The starting design was a 64-residue helical minibinder set against a DUF7668 domain-containing protein from Flammeovirga sp. SJP92.

Target: MLMIKEVNTHNLKVVVLHIINTLSQLKFKELLDNLEYDEYYNWTPELLENVISNYGFPEESLGEYRISSISDYNEKIISDNIIDHEDGTYSLDFEVPLNGEMSDLTISIEIRKSDNSYKIVLGNIRVM

Starting design: SLRDLIRELIEIARKKGLNQAEALLQVLEGRAGYISVDRVYENVKKYTDDKEILDILERARREQ

The binder's second helix lay across the target, from the Tyr40–Trp43 loop, over a helix bearing Leu47, Val51 and Asn54, to Phe57 and Val127. A binder loop also reached target Phe57, and the third helix added polar contacts with target Asn50, Asn54 and Glu59. Every structure and binding effect here is a model's plausible guess, and none was measured. Each step mutated the template, meaning the best design so far.

## Step 1: A13M and R39F

Binder Ala13 had no steady target contact, while Arg39 hydrogen-bonded to target Asn54 and formed a salt bridge with Glu59. The pair came out behind in the prediction and was dropped. No reliable pose emerged. Phenylalanine can make neither polar interaction, a plausible cause, though A13M may have contributed.

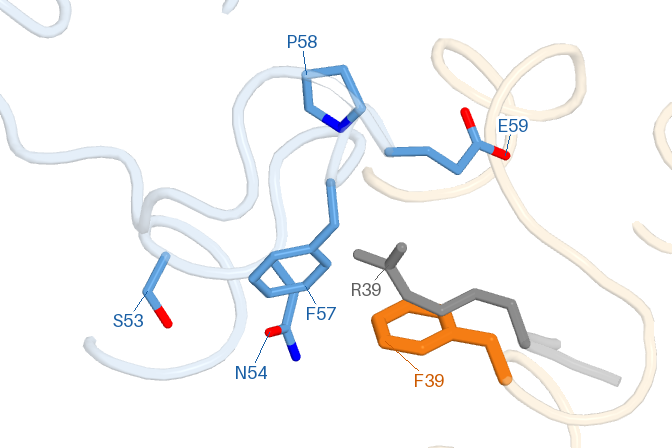
R39F near target Asn54, Phe57 and Glu59, with the old side chain gray, the new one orange and target residues blue. These views use one predicted model apiece and draw its polar contacts as dashes; only those that persist from model to model count as bonds in the text.

## Step 2: N43A

Binder Asn43 hydrogen-bonded to target Asn54. With alanine there, predicted affinity was about level, and the template stayed. Ala43 only grazed Asn54; binder Val27 picked up target Tyr55, while binder Tyr34 lost Phe57. The hydrogen bond seemed dispensable in this background.

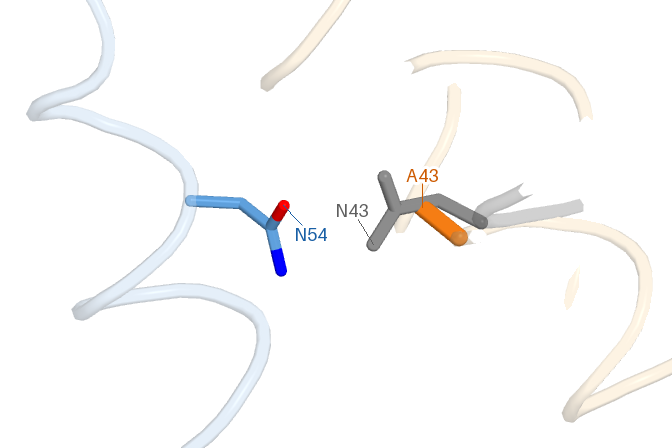
N43A beside target Asn54.

## Step 3: N19D and R39N

Binder Asn19 hydrogen-bonded to the backbone of target Tyr40 and rested against Tyr40 and Tyr41; Arg39 held target Asn54 and Glu59. The result was a predicted loss, and neither mutation was kept. The model could not place the variant with confidence. Both changes made the binder more negative against an acidic target, which may explain it.

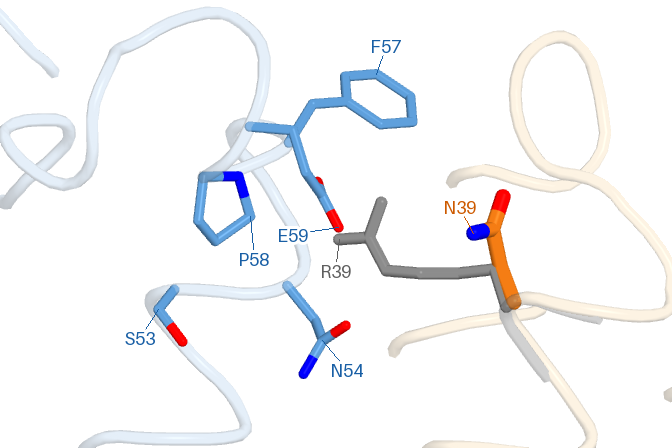
R39N, overlaid on the template's pose, near target Asn54 and Glu59.

## Step 4: G30S and E42N

Binder Gly30 barely reached target Val127, and Glu42 had no steady contact. This variant scored above the template in the prediction and replaced it. Ser30 now packed against Val127, which binder Arg31 gave up, while binder Asn42 made no lasting contact. Serine may have filled a small gap, or shedding a negative charge may have helped; the two were not separated.

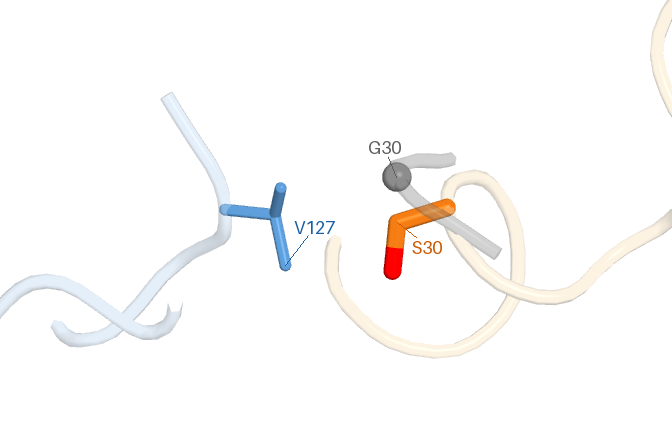
G30S beside target Val127.

## Step 5: N43A

Binder Asn43, still hydrogen-bonded to target Asn54, again became alanine, now alongside Ser30 and Asn42. Predicted affinity was far lower, so Asn43 stayed. No dependable pose was found. Given step 2, the value of this residue apparently depended on its background, for reasons the contacts did not reveal.

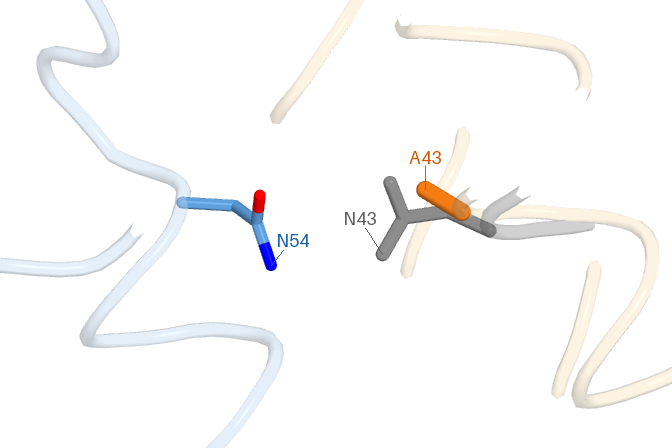
N43A and target Asn54.

## Step 6: Q20Y and Y34L

Binder Gln20 hydrogen-bonded to the backbone of target Asn42 and lay against Asn42 and Leu47; binder Tyr34 leaned on target Phe57. A large predicted loss left the template unchanged. The pose became uncertain. Tyrosine may have been too bulky for the glutamine's site, or leucine a poorer partner for the phenyl ring.

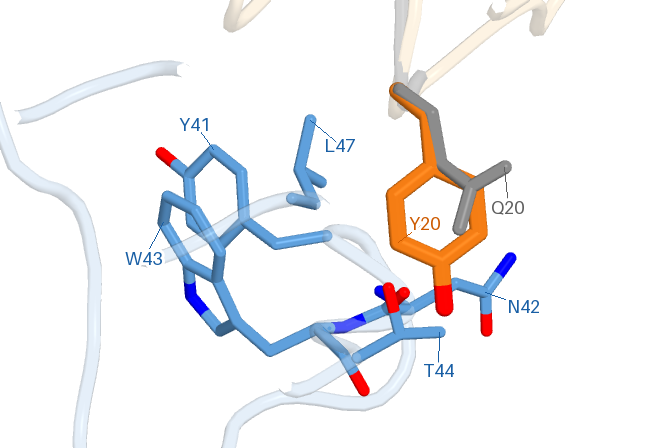
Q20Y, overlaid on the template's pose, near target Asn42, Trp43 and Leu47.

## Step 7: L28N

Binder Leu28 packed against target Asn54. The asparagine variant came out far behind in the prediction and was discarded. It had no trustworthy pose. A shorter, polar side chain probably lost nonpolar packing and may have weakened the binder's helix.

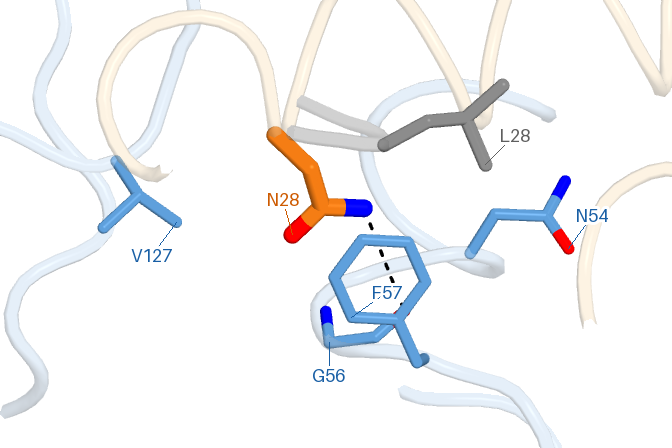
L28N near target Asn54, Phe57 and Val127.

## Step 8: R3K and Y47F

Binder Arg3 had no steady contact; Tyr47 packed against target Leu47 and hydrogen-bonded to Asn50. Predicted affinity was lower, and the pair was set aside. Lys3 also stayed off the target, while Phe47 touched target Glu46, Leu47 and Asn50. Binder Lys46 gained a hydrogen bond to Asn50, and Val27 lost target Val51. The missing tyrosine hydroxyl was the likelier cause.

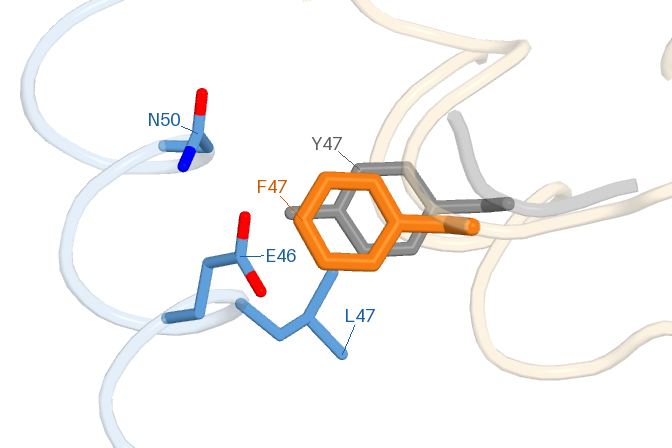
Y47F beside target Glu46, Leu47 and Asn50.

## Step 9: E22I

Binder Glu22 lay against target Tyr40 and hydrogen-bonded to it. Isoleucine brought a predicted gain and entered the template. Ile22 only brushed Tyr40, so the contacts did not explain this. Removing a negative charge near the target's acidic Asp38 and Glu39 may have helped.

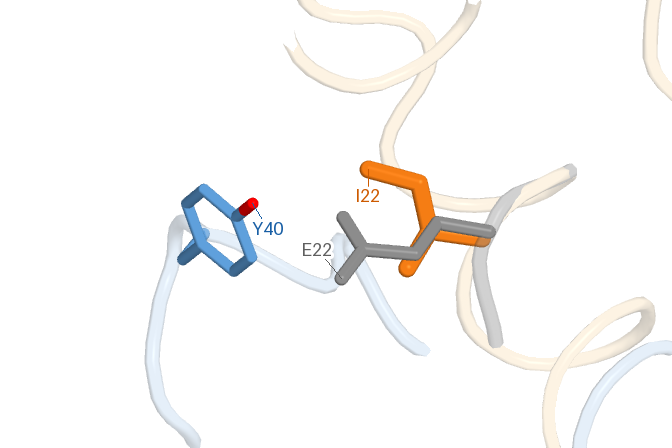
E22I beside target Tyr40.

## Step 10: Q20V and L24I

Binder Gln20 bonded to the backbone of target Asn42 and touched Leu47; Leu24 sat against target Asn50 and Val51. The variant scored far below the template in the prediction and was dropped. Its placement was unreliable. Valine cannot make glutamine's hydrogen bond, and both new side chains branch close to the backbone, which may have suited this helix poorly.

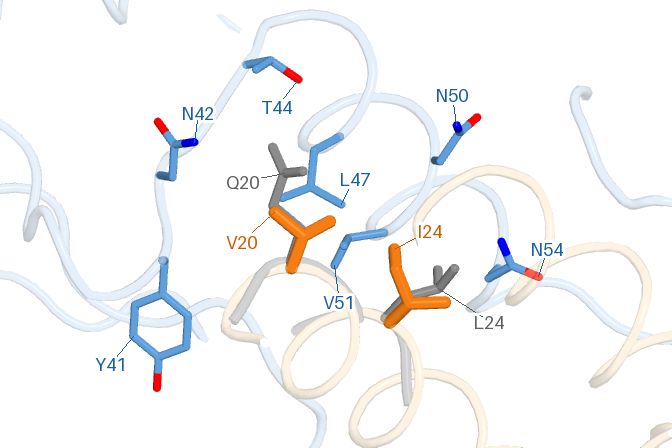
Q20V and L24I, overlaid on the template's pose, near target Asn42, Leu47, Asn50 and Val51.

## Step 11: Y47F

Binder Tyr47, touching target Leu47 and bonded to Asn50, was now mutated alone. The prediction put phenylalanine behind, so tyrosine remained. Phe47 again met target Glu46, Leu47 and Asn50, and binder Lys46 again bonded to Asn50. Y47F was thus enough for a predicted loss, suggesting that lysine could not stand in for the hydroxyl.

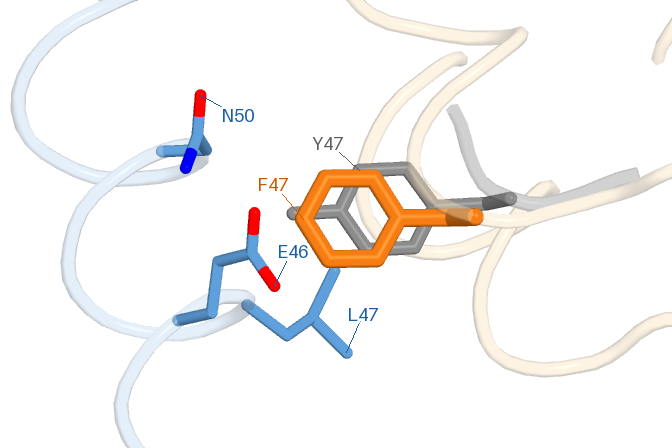
Y47F with target Glu46, Leu47 and Asn50.

## Step 12: V27A

Binder Val27 nestled against target Val51 and Asn54. With alanine, predicted affinity was much lower, and the template was retained. No clear pose resulted. Trimming the side chain probably left a hollow in the middle of the interface.

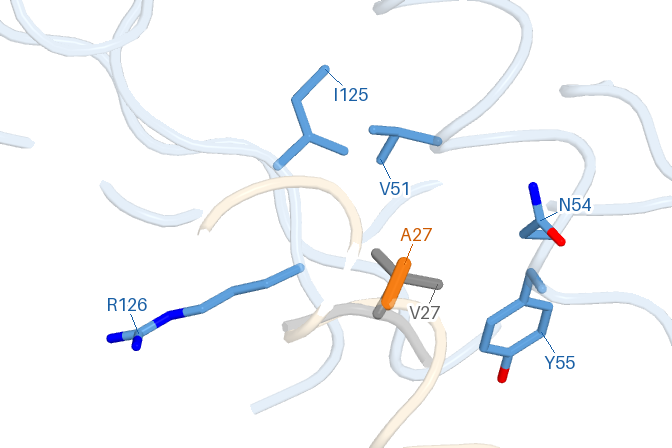
V27A near target Val51, Asn54 and Tyr55.

## Step 13: N19G

Binder Asn19 touched target Tyr40 and hydrogen-bonded to its backbone. Glycine came out far ahead in the prediction and was carried forward. Gly19 only skimmed target Tyr40 and Tyr41, but binder Ile22 now packed against Tyr40. Removing the side chain may have let the helix settle closer, which was apparently worth more than the hydrogen bond.

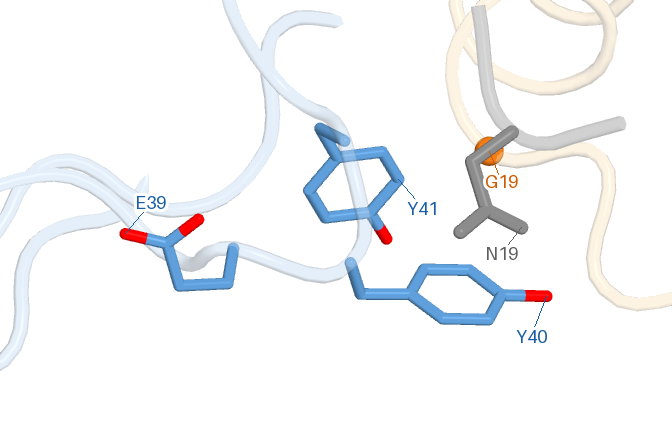
N19G beside target Glu39, Tyr40 and Tyr41.

## Step 14: I35L

Binder Ile35, in a loop, had no steady target contact. Leucine gave a large predicted loss and was not kept. It made no steady contact either, but binder Leu24 lost target Val51, and binder Arg31 and Tyr34 both lost Phe57. Isoleucine's shape probably helped hold those residues in place.

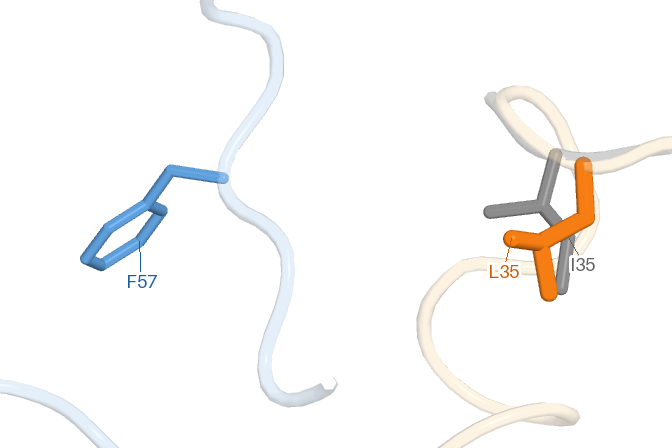
I35L near target Phe57.

## Step 15: Q20E and Y34R

Binder Gln20 bonded to the backbone of target Asn42 and touched Asn42 and Leu47; Tyr34 rested on target Phe57. Predicted affinity was far lower, and both mutations were dropped. Glu20 still touched both residues and bonded to Asn42, though no longer to its backbone. Arg34 still met Phe57, and binder Arg39 shifted its packing from target Glu59 to Pro58. The lost backbone bond, the new acid or the missing aromatic ring could each have been responsible.

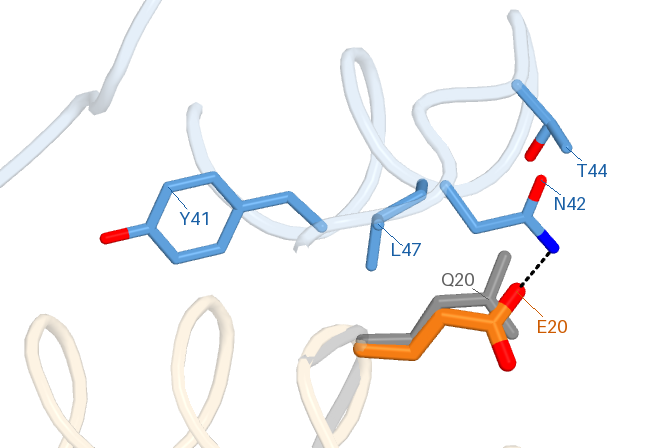
Q20E near target Tyr41, Asn42 and Leu47.

## Step 16: L24A

Binder Leu24 packed against target Asn50 and Val51. The alanine variant scored far below the template in the prediction, so leucine stayed. The model found no convincing pose. Alanine was probably too short to cover this part of the target helix.

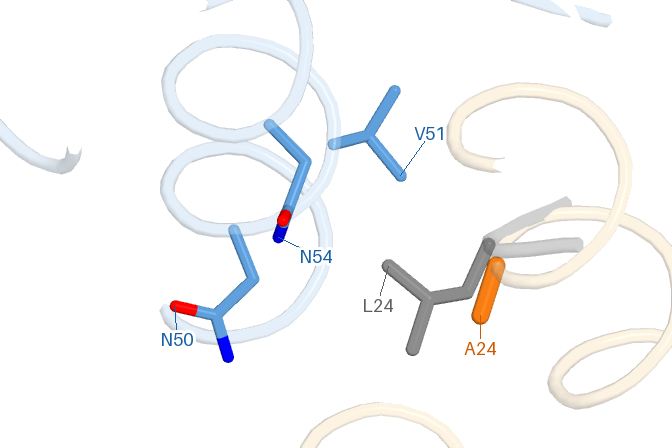
L24A, overlaid on the template's pose, near target Asn50, Val51 and Asn54.

## Step 17: G19S

Binder Gly19 made only glancing contact with target Tyr40 and Tyr41. A large predicted loss followed the change to serine, and glycine remained. Ser19 touched both tyrosines and restored the bond to Tyr40's backbone, and binder Leu24 gained target Asn54, but Ile22 lost its packing on Tyr40. As with asparagine, a side chain here seemed to keep Ile22 off the ring.

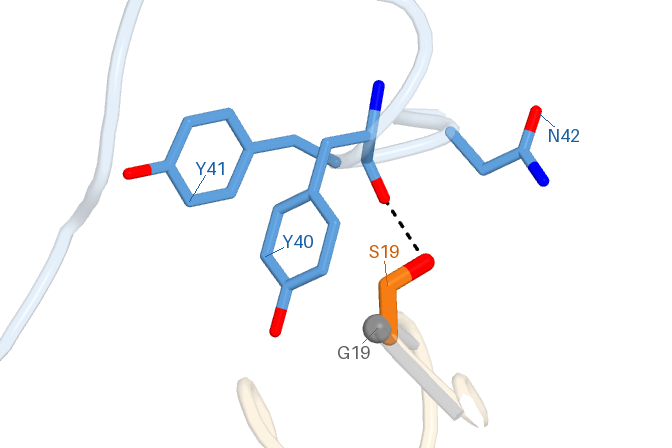
G19S beside target Tyr40, Tyr41 and Asn42.

## The final design

The best design was the template from step 13, carrying N19G, E22I, G30S and E42N. Its predicted affinity was far higher than the start's, and its interface was modelled with confidence.

Final design: SLRDLIRELIEIARKKGLGQAIALLQVLESRAGYISVDRVYNNVKKYTDDKEILDILERARREQ

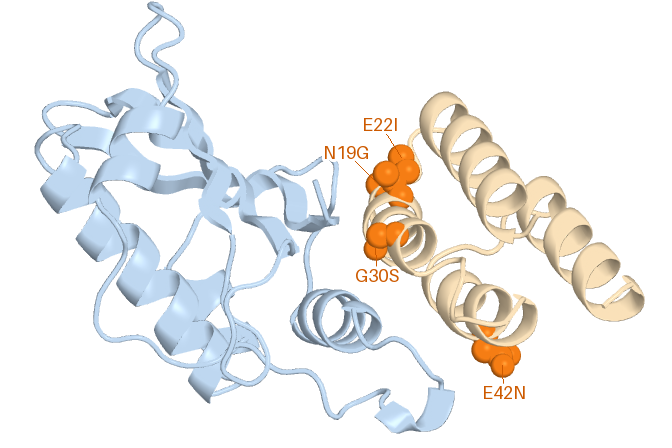
The final complex, with the target pale blue, the binder pale orange and side chains that differ from the start as orange spheres.

## What the target wants

The predictions favored a nonpolar center on the binder's second helix: Leu24, Val27 and Leu28, covering target Asn50, Val51 and Asn54. Shrinking the first two or making the third polar brought large predicted losses. At target Tyr40, they favored glycine at binder position 19 with isoleucine at 22, even at the cost of hydrogen bonds.

Around that center, they favored keeping the binder's polar side chains: Tyr47 with its hydroxyl on target Asn50, Asn43 on Asn54 (in one of two backgrounds), Gln20 on the Asn42 backbone and Arg39 on Asn54 and Glu59. At the far end, binder Ser30 met target Val127, and Arg31 and Tyr34 met Phe57, apparently supported by Ile35. Positions 20, 30, 34 and 39 changed only alongside others, so their individual roles remained uncertain.

The predictions argued against a side chain at binder position 19, against even a conservative swap at 35 and, more tentatively, against negative charge facing this acidic target.